The target is a putative transcriptional regulator from Bacillota: MRNMMRNRRLTLNLSQQEVAESAGLSRANYSHIERGRSEPNLEQMISIAKVLKVEPNAKFFADECDEMEQRQLVV

The starting binder is an antibody Fv: VH: QVQLVESGGGVVQPGRSLRLSCAASGFTFSKYDMHWVRQAPGKGLEWVAVISDDGSLTYSVDSVKGRFTISRDNSKNTLFLQMNSLRAEDTAVYYCAKELFTEDGHDGFDVWGQGTTVTVSS VL: QSVLTQPPSVSAAPGQKVTISCSGSSSLSPDFAVSWYQQLPGTAPKLLIYDNSKRASGIPDRFSGSKSGTSTTLGITGLQTGDEADYYCGTYDSSTKTSVFGGGTKLTVL

Folding the sequences together gives this model.
Amino acid sequence: MRNMMRNRRLTLNLSQQEVAESAGLSRANYSHIERGRSEPNLEQMISIAKVLKVEPNAKFFADECDEMEQRQLVV
Amino acid sequence: QVQLVESGGGVVQPGRSLRLSCAASGFTFSKYDMHWVRQAPGKGLEWVAVISDDGSLTYSVDSVKGRFTISRDNSKNTLFLQMNSLRAEDTAVYYCAKELFTEDGHDGFDVWGQGTTVTVSS
Amino acid sequence: QSVLTQPPSVSAAPGQKVTISCSGSSSLSPDFAVSWYQQLPGTAPKLLIYDNSKRASGIPDRFSGSKSGTSTTLGITGLQTGDEADYYCGTYDSSTKTSVFGGGTKLTVL
């Protein structure tokens, strides 16, 4: 799960469909990126970061499988 | 009327292969991720595999990795499961299932087929 | 160790309420979403609830879902003999990148 990406989308009150459309992705492809099943390329990372109003960086797009760390993402 | 219909089940010996098909109708097949779910006799549901809407991405449960291949033909509205090196523990009813398209990205399986039975018996 | 844990069976009389629990393991993300399925004897599963609490199309409001922390619950009010079935919860497990089901709960309407 790309938890920083997911949490930022939820904070902005955006659906996956809304982010995907604005970033030029299908909803399914966006969902797989958020779930950690698919790796975004550089163009996709830039487009998603623009929609989510963040600077693109590797930490923001990290795939995090540790549930303990999800609760501590802001730290 | 949204419908999924599985076929290709049968009785086979261990080590043999089967190919399951799932015919979809009543919805835009190419918009949705598709799944296989199985149920051994008298047992619960076990998720098997997923394929993305465009077919570019697949995932499967560890017990079938390297043996089962999920695929789709969007021009024919058909989902497939190629099952190689079949084992007795693969004996189950196999369902195809459509992932629910949700705006929040939390999915469910909103349409199921009737299932096709695979029996692996020595 | 199961990712989703359900009681093996529950029972209640016609007209009563029953709840079926589904507990998520610590391997799940804190915001995991549960779906609920009914499987009548000899039939395919049918979606009842998705996203913890949203009813699928055509599902009556006597079926309800809720989530508090790692604990999720399917509620069924006004029990009918036709509700006698197996019930499964399901979710996405981000640690394995797979979908998973609970072990199922047999509901008996006495």
């Amino acid at each position: 799960m790309r938890n920083m990406m997911r949490n930022r989308r939820l904070t902005l009150n955006l659906s996956q469909q809304e982010v995907a459309e604005s970033a030029g992705l299908s909803r399914a492809n966006y969902s797989h990126i958020e779930r950690g099943r698919s790796e975004p390329n550089l163009e996709q990372m830039i487009s998603i970061a623009k929609v989510l109003k963040v600077e693109p960086n590797a930490k923001f797009f990290a795939d995090e499988c540790d549930e303990m760390e999800q609760r501590q993402l802001v730290v | 009327q949204v419908q999924l219909v599985e076929s290709g089940g049968g009785v086979v010996q261990p080590g043999r292969s089967l190919r399951l098909s799932c015919a979809a109708s009543g919805f835009t097949f190419s918009k949705y991720d598709m799944h296989w779910v199985r149920q051994a006799p008298g047992k619960g549901l076990e998720w098997v595999a997923v394929i993305s809407d465009d077919g570019s991405l697949t995932y499967s449960v560890d017990s079938v990795k390297g043996r089962f291949t999920i695929s789709r033909d969007n021009s024919k509205n058909t989902l497939f499961l190629q099952m190689n090196s079949l084992r007795a523990e693969d004996t189950a009813v196999y369902y195809c299932a459509k992932e629910l398209f949700t705006e929040d990205g939390h999915d469910g399986f909103d349409v199921w087929g009737q299932g096709t039975t695979v029996t692996v018996s020595s | 160790q199961s990712v989703l844990t359900q009681p093996p069976s529950v029972s209640a009389a016609p007209g009563q309420k029953v709840t079926i629990s589904c507990s998520g393991s610590s391997s799940l993300s804190p915001d995991f979403a549960v779906s609920w399925y009914q499987q009548l004897p000899g039939t395919a599963p049918k979606l009842l609830i998705y996203d913890n609490s949203k009813r699928a199309s055509g599902i009556p409001d006597r079926f309800s879902g809720s989530k508090s922390g790692t604990s999720t619950t399917l509620g069924i009010t006004g029990l009918q003999t036709g509700d006698e079935a197996d019930y499964y919860c399901g979710t996405y497990d981000s640690s394995t990148k797979t979908s998973v089901f609970g072990g199922g709960t047999k509901l008996t309407v006495l």

Numbering is sequential along each chain. Binder residues are marked VH or VL; all others are the target's. The site spans helices and loops and is rich in arginine. Initially, VH Glu99 and VH Asp107 form salt bridges with Arg35, VL Asp31 pairs with Arg6, and VH Asp33 hydrogen-bonds to His32. Every structure and outcome here comes from computing and comparing modelled interfaces, not from measurement.

Q: Would changing VH histidine 106 to arginine tighten or loosen the predicted grip?

A: Neither, likely, so the starting binder remains the working design. This CDR-H3 residue still rests against target Arg6, but trades a hydrogen bond for closely spaced positive charges, at no evident cost.

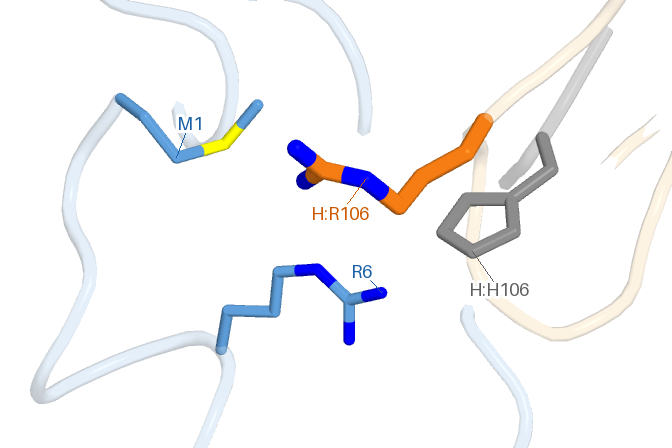
VH histidine 106 (gray) to arginine (orange), with target Met1 and Arg6 (blue). In every panel, a dashed line is a polar contact in that particular model; only those that persist from model to model count as bonds in the text.

Q: Is the target predicted to be bound less tightly after changing VL serine 26 to asparagine?

A: No, about equally tightly. Neither residue makes lasting target contact from this CDR-L1 position. Serine stays.

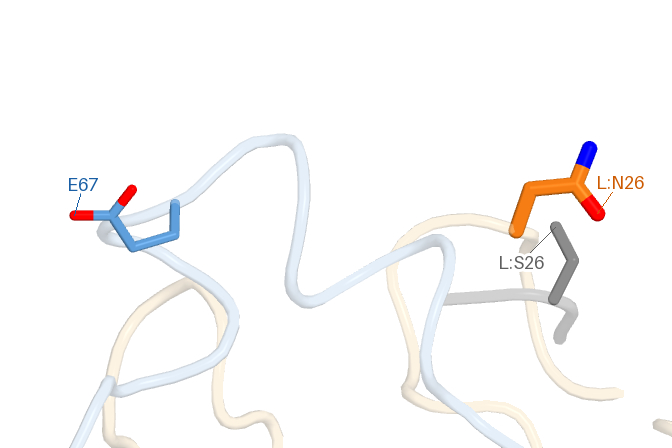
VL serine 26 to asparagine, with target Glu67.

Q: Does VH serine 52 to threonine push computed affinity up or down?

A: Far down. The CDR-H2 serine only grazes target His32, yet the mutant has no reliable binding pose. Perhaps a branch so near the backbone fits badly.

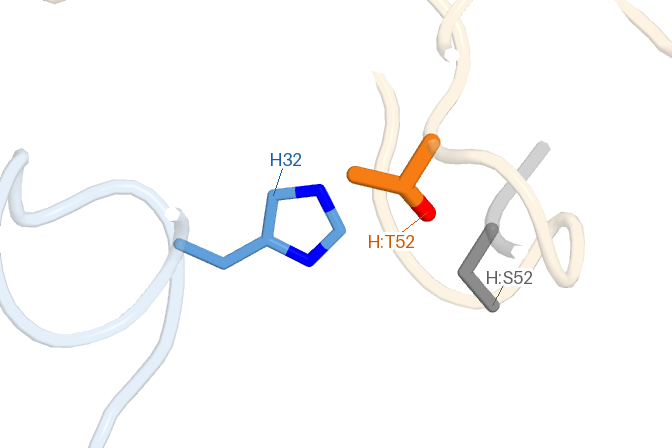
VH serine 52 to threonine, with target His32.

Q: Do VH serine 52 to histidine, VH leucine 57 to tyrosine and VL lysine 97 to aspartate together weaken or strengthen modelled binding?

A: They weaken it greatly, leaving the pose uncertain. In the working design, VH Leu57 lies against His32 and Arg37, while VL Lys97 pairs with Asp63. Reversing that charge could hurt, but blame cannot be assigned from this mutant.

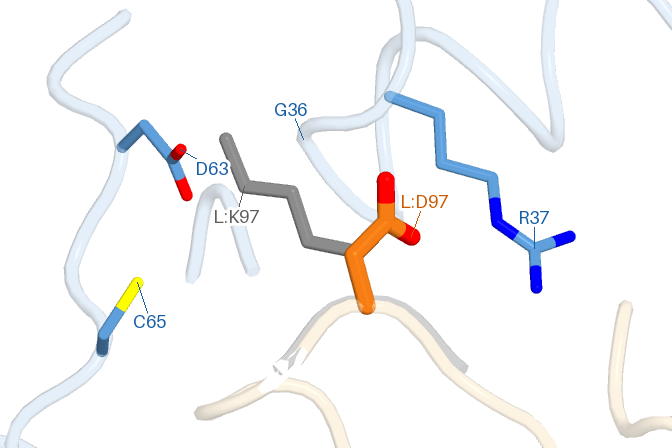
VL lysine 97 to aspartate, overlaid on the earlier pose, with target Gly36, Arg37 and Asp63.

Q: Is the VL tyrosine 92 to valine mutant predicted to be a better binder than the working design?

A: No, a poorer one, with no dependable pose. The CDR-L3 tyrosine contacts Met1, Arg35 and Arg37 and hydrogen-bonds to Arg35's backbone. Valine, short and without a hydroxyl, probably cannot do the same.

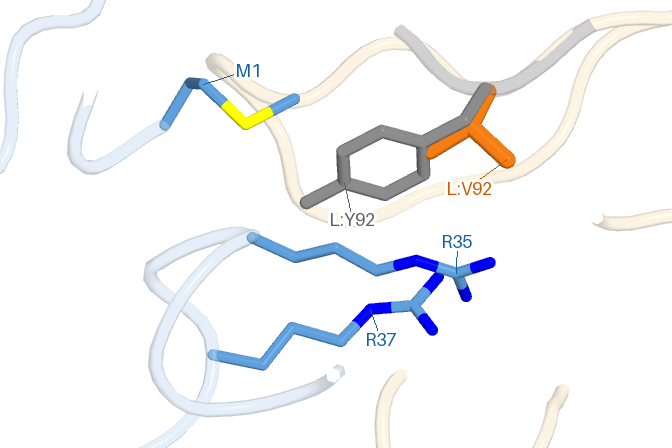
VL tyrosine 92 to valine, overlaid on the earlier pose, with target Met1, Arg35 and Arg37.

Q: Would one expect the VH threonine 102 to tyrosine mutant to bind less well?

A: Yes, much weaker binding is expected, and its placement is unsure. The CDR-H3 threonine merely brushes Arg27; there may be no room for a ring.

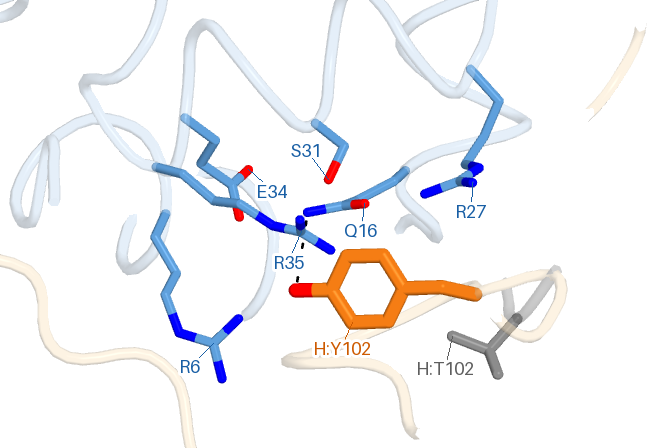
VH threonine 102 to tyrosine, with target Arg27, Ser31 and Arg35.

Q: Would VH leucine 57 to phenylalanine, VL leucine 28 to tryptophan and VL tyrosine 92 to glycine tighten or loosen the predicted grip?

A: Loosen it sharply, with no convincing pose. VL Leu28 has no regular target contact, whereas the other original residues both meet Arg37. Losing the tyrosine plausibly matters, as with valine, but either added ring could contribute.

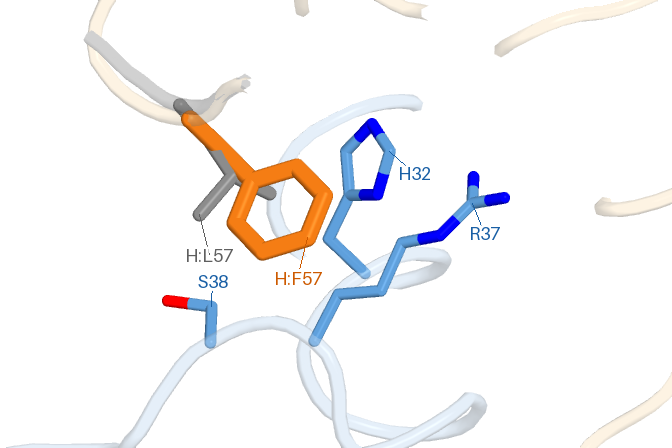
VH leucine 57 to phenylalanine, overlaid on the earlier pose, with target His32, Arg37 and Ser38.

Q: Will modelled binding be less tight after changing VL proline 30 to alanine?

A: No, about the same. Neither residue engages the target consistently from CDR-L1. Proline stays.

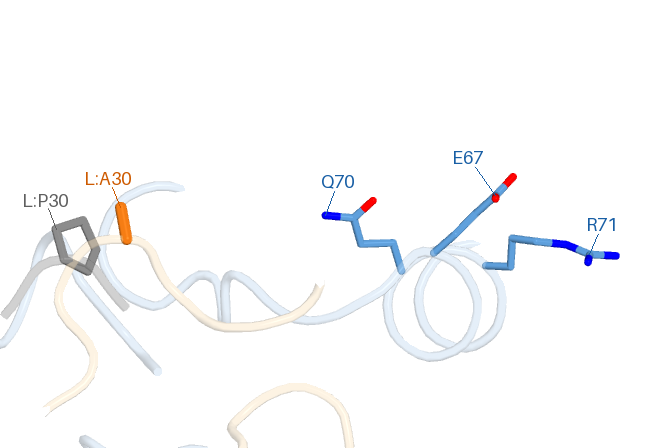
VL proline 30 to alanine, with target Glu67, Gln70 and Arg71.

Q: Does VL lysine 97 to aspartate alone push predicted affinity up or down?

A: Steeply down, leaving no trustworthy pose. The CDR-L3 lysine lies along Gly36 and Arg37, hydrogen-bonds to both, and forms a salt bridge with Asp63. Aspartate probably lacks the reach and repels that acid.

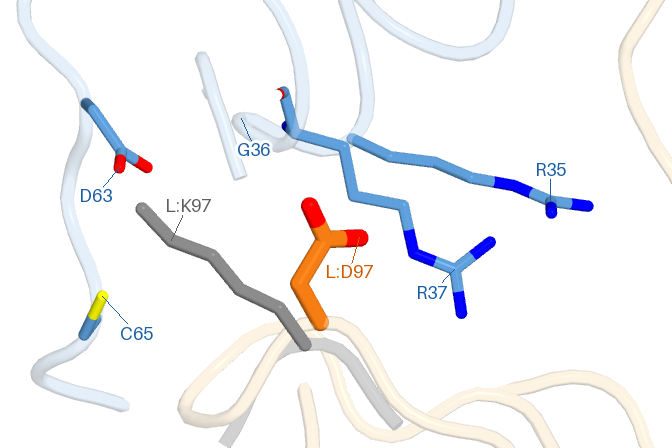
VL lysine 97 to aspartate, overlaid on the earlier pose, with target Gly36, Arg37 and Asp63.

Q: Do VL serine 29 to arginine and VL serine 94 to tryptophan weaken or strengthen computed binding?

A: They weaken it greatly, and the pose becomes doubtful. VL Ser29 has no persistent target partner; VL Ser94 rests on Met1. Added positive charge near an arginine-rich site, excess bulk, or both could be responsible.

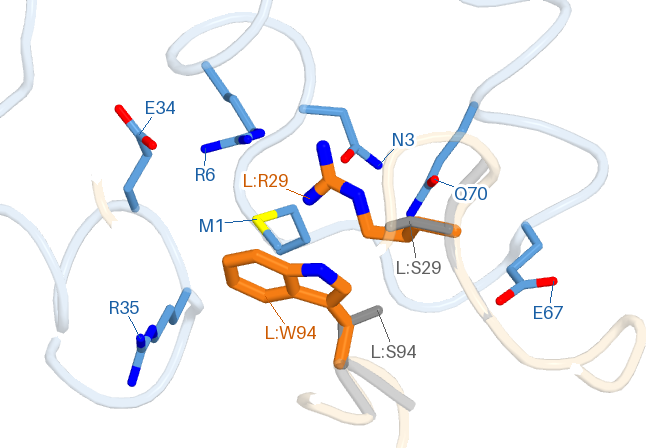
VL serine 29 to arginine and VL serine 94 to tryptophan, overlaid on the earlier pose, with target Met1, Arg6 and Glu67.

Q: Do VH serine 52 to asparagine, VH glutamate 103 to aspartate and VH histidine 106 to arginine make a better predicted binder?

A: Yes, and this mutant becomes the working design. VH Asn52 hydrogen-bonds to Asn29, where serine only skimmed His32. VH Asp103 settles against Ser15 and bonds backbone to backbone with Gln16, residues the glutamate hardly touched. The VH Asp104 backbone also gains a hydrogen bond to Arg6. VH Arg106 again sits beside Arg6 and was neutral alone, so the gain probably involves one or both of the other changes.

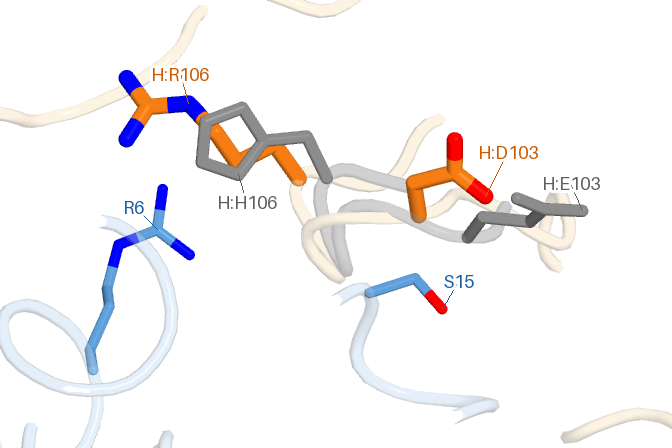
VH glutamate 103 to aspartate and VH histidine 106 to arginine, with target Arg6 and Ser15.

Q: Would one expect the VL serine 94 to proline mutant to bind less well?

A: No, better binding is expected, and proline is kept. Serine now only brushes Met1 and Cys65, while proline nestles against Cys65 and may stiffen CDR-L3. At Arg6, VH Asp104 exchanges its backbone hydrogen bond for a salt bridge, and VH Arg106 loses its packing.

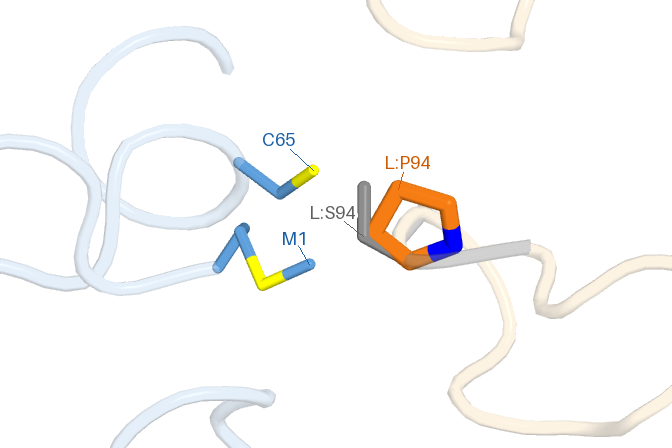
VL serine 94 to proline, with target Met1 and Cys65.

Q: Would VH aspartate 53 to isoleucine and VL lysine 97 to leucine tighten or loosen the modelled grip?

A: Loosen it greatly, with no settled pose. In the working design, VH Asp53 hydrogen-bonds to Ser26 and touches Ala28, while VL Lys97 pairs with Asp63 and Asp66. Hydrocarbon side chains cannot make those polar bonds, which may explain the loss.

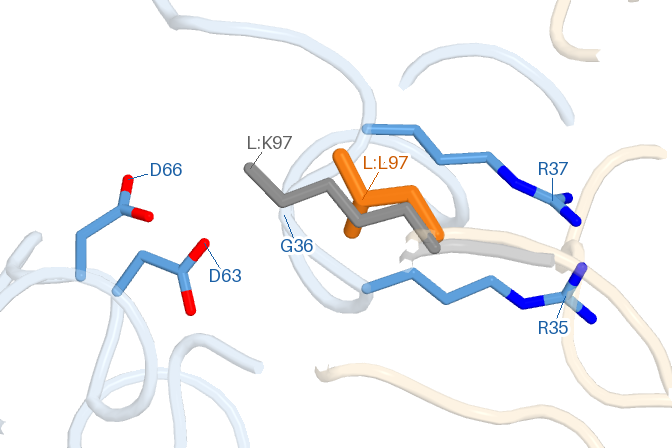
VL lysine 97 to leucine, overlaid on the earlier pose, with target Arg37, Asp63 and Asp66.

Q: Will predicted binding be less tight after VH aspartate 33 to glutamine, VH asparagine 52 to tyrosine and VL tyrosine 92 to glutamine?

A: Yes, far less tight, and the mutant cannot be placed reliably. The replaced residues hydrogen-bond to His32, Asn29 and the Arg35 backbone, respectively. Disturbing any of these could contribute.

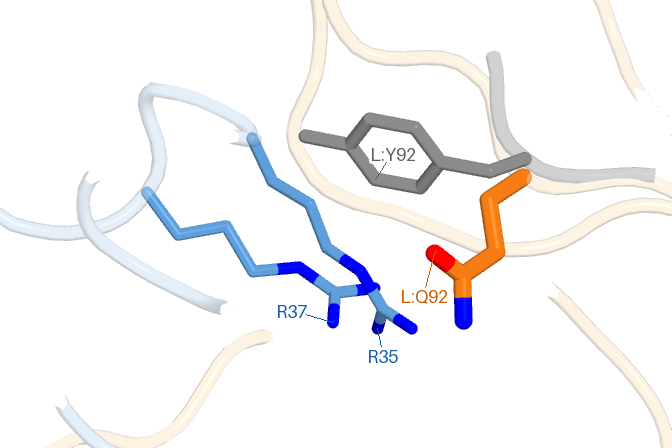
VL tyrosine 92 to glutamine, overlaid on the earlier pose, with target Arg35 and Arg37.

Q: Do VH aspartate 103 to tyrosine, VH aspartate 104 to isoleucine and VH arginine 106 to tryptophan push computed affinity up or down?

A: Far down, without a clear pose. The like charge beside Arg6 goes, but so do the acid that fits against Ser15 and the one that pairs with Arg6 and Arg9. A bulkier, oilier CDR-H3 seems ill suited to this polar patch.

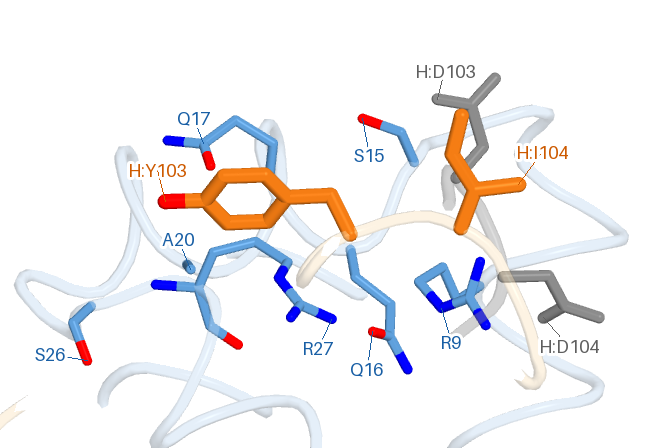
VH aspartate 103 to tyrosine and VH aspartate 104 to isoleucine, overlaid on the earlier pose, with target Arg9, Ser15 and Gln16.

Q: Does VH aspartate 33 to tryptophan weaken or strengthen predicted binding?

A: It weakens it greatly, leaving the arrangement uncertain. The CDR-H1 aspartate sits against His32 and hydrogen-bonds to it. Tryptophan probably breaks that bond and crowds the histidine.

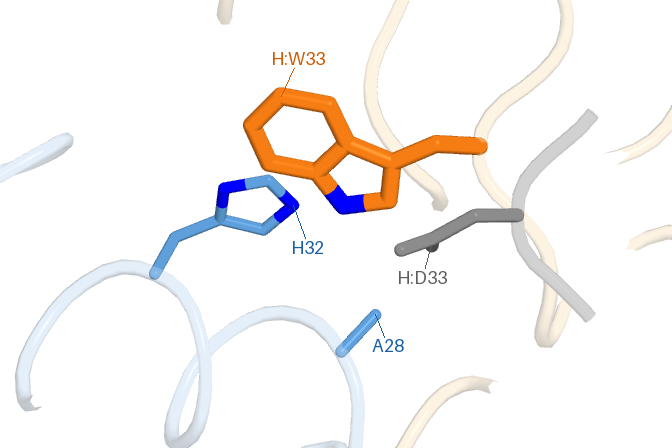
VH aspartate 33 to tryptophan, with target Ala28 and His32.

Q: Do VL aspartate 31 to glutamate and VL serine 95 to tyrosine make a better predicted binder?

A: Yes, and both enter the working design. VL Glu31 preserves the salt bridge with Arg6, and VL Tyr95 presses against Cys65, which serine scarcely reached. VH Tyr59 gains a hydrogen bond to Arg37's backbone, and VH Phe101 meets Ala28. Meanwhile, VH Asp104 loses its bridge to Arg6, and VL Lys97 its packing against Arg37. Fuller coverage of Cys65 may help, but neither change is tested alone.

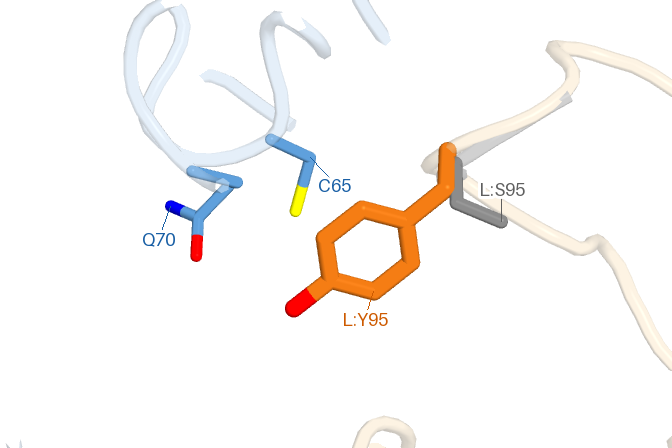
VL serine 95 to tyrosine, with target Cys65 and Gln70.

Q: Would one expect weaker binding with VH aspartate 103 to glycine, VL proline 94 to serine and VL tyrosine 95 to asparagine?

A: Yes, much weaker binding is expected. VH Gly103 keeps the backbone bond to Gln16 but gives up Ser15. VL Ser94 only grazes Met1 and Cys65, where proline fitted closely, although VL Asn95 still contacts Cys65. Hydrogen bonds from VH Tyr59 to Arg37 and VH Thr102 to Arg27 also disappear. Both CDR3 loops may become too flexible.

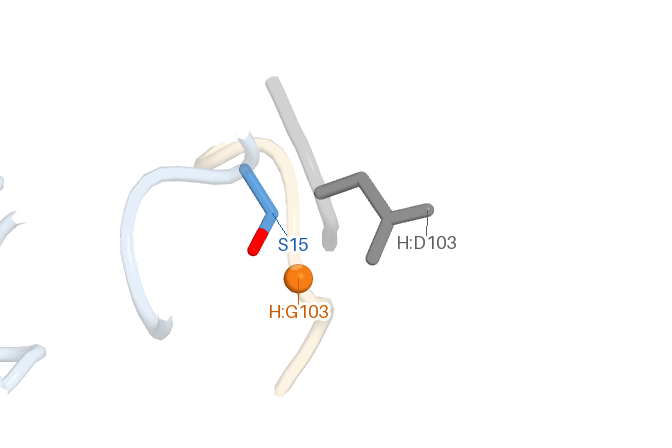
VH aspartate 103 to glycine, with target Ser15.

The best design, predicted to bind far better than the start and modelled with confidence, carries VH Asn52, VH Asp103, VH Arg106, VL Glu31, VL Pro94 and VL Tyr95: VH: QVQLVESGGGVVQPGRSLRLSCAASGFTFSKYDMHWVRQAPGKGLEWVAVINDDGSLTYSVDSVKGRFTISRDNSKNTLFLQMNSLRAEDTAVYYCAKELFTDDGRDGFDVWGQGTTVTVSS VL: QSVLTQPPSVSAAPGQKVTISCSGSSSLSPEFAVSWYQQLPGTAPKLLIYDNSKRASGIPDRFSGSKSGTSTTLGITGLQTGDEADYYCGTYDPYTKTSVFGGGTKLTVL

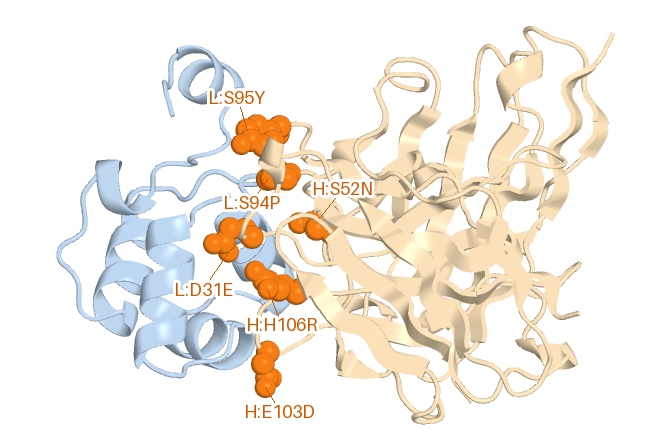
The final complex, with the target pale blue, the binder pale orange and the changed side chains as orange spheres.

The predictions favor a binder that meets this target's arginines with acids: VH Glu99 and VH Asp107 at Arg35, the latter also at Arg27, VH Asp104 at Arg9, and VL Glu31 at Arg6. Opposite Asp63, they favor the long, positive VL Lys97. Around Ser26, Asn29 and His32, they favor compact hydrogen-bonding side chains at VH 53, 52 and 33, while VH Asp103 fits against Ser15 and Gln16. Packing comes from VH Leu57, VH Tyr59 and VL Tyr92 around Arg37, VH Phe101 at Arg27 and Ala28, and VL Pro94 and VL Tyr95 at Cys65. Several of these preferences rest only on modelled contacts or grouped changes.

Single changes give the clearest guidance. The predictions favor proline at VL 94, and argue against reversing the charge at VL 97, shrinking VL Tyr92, placing threonine at VH 52, or putting large rings at VH 33 or VH 102.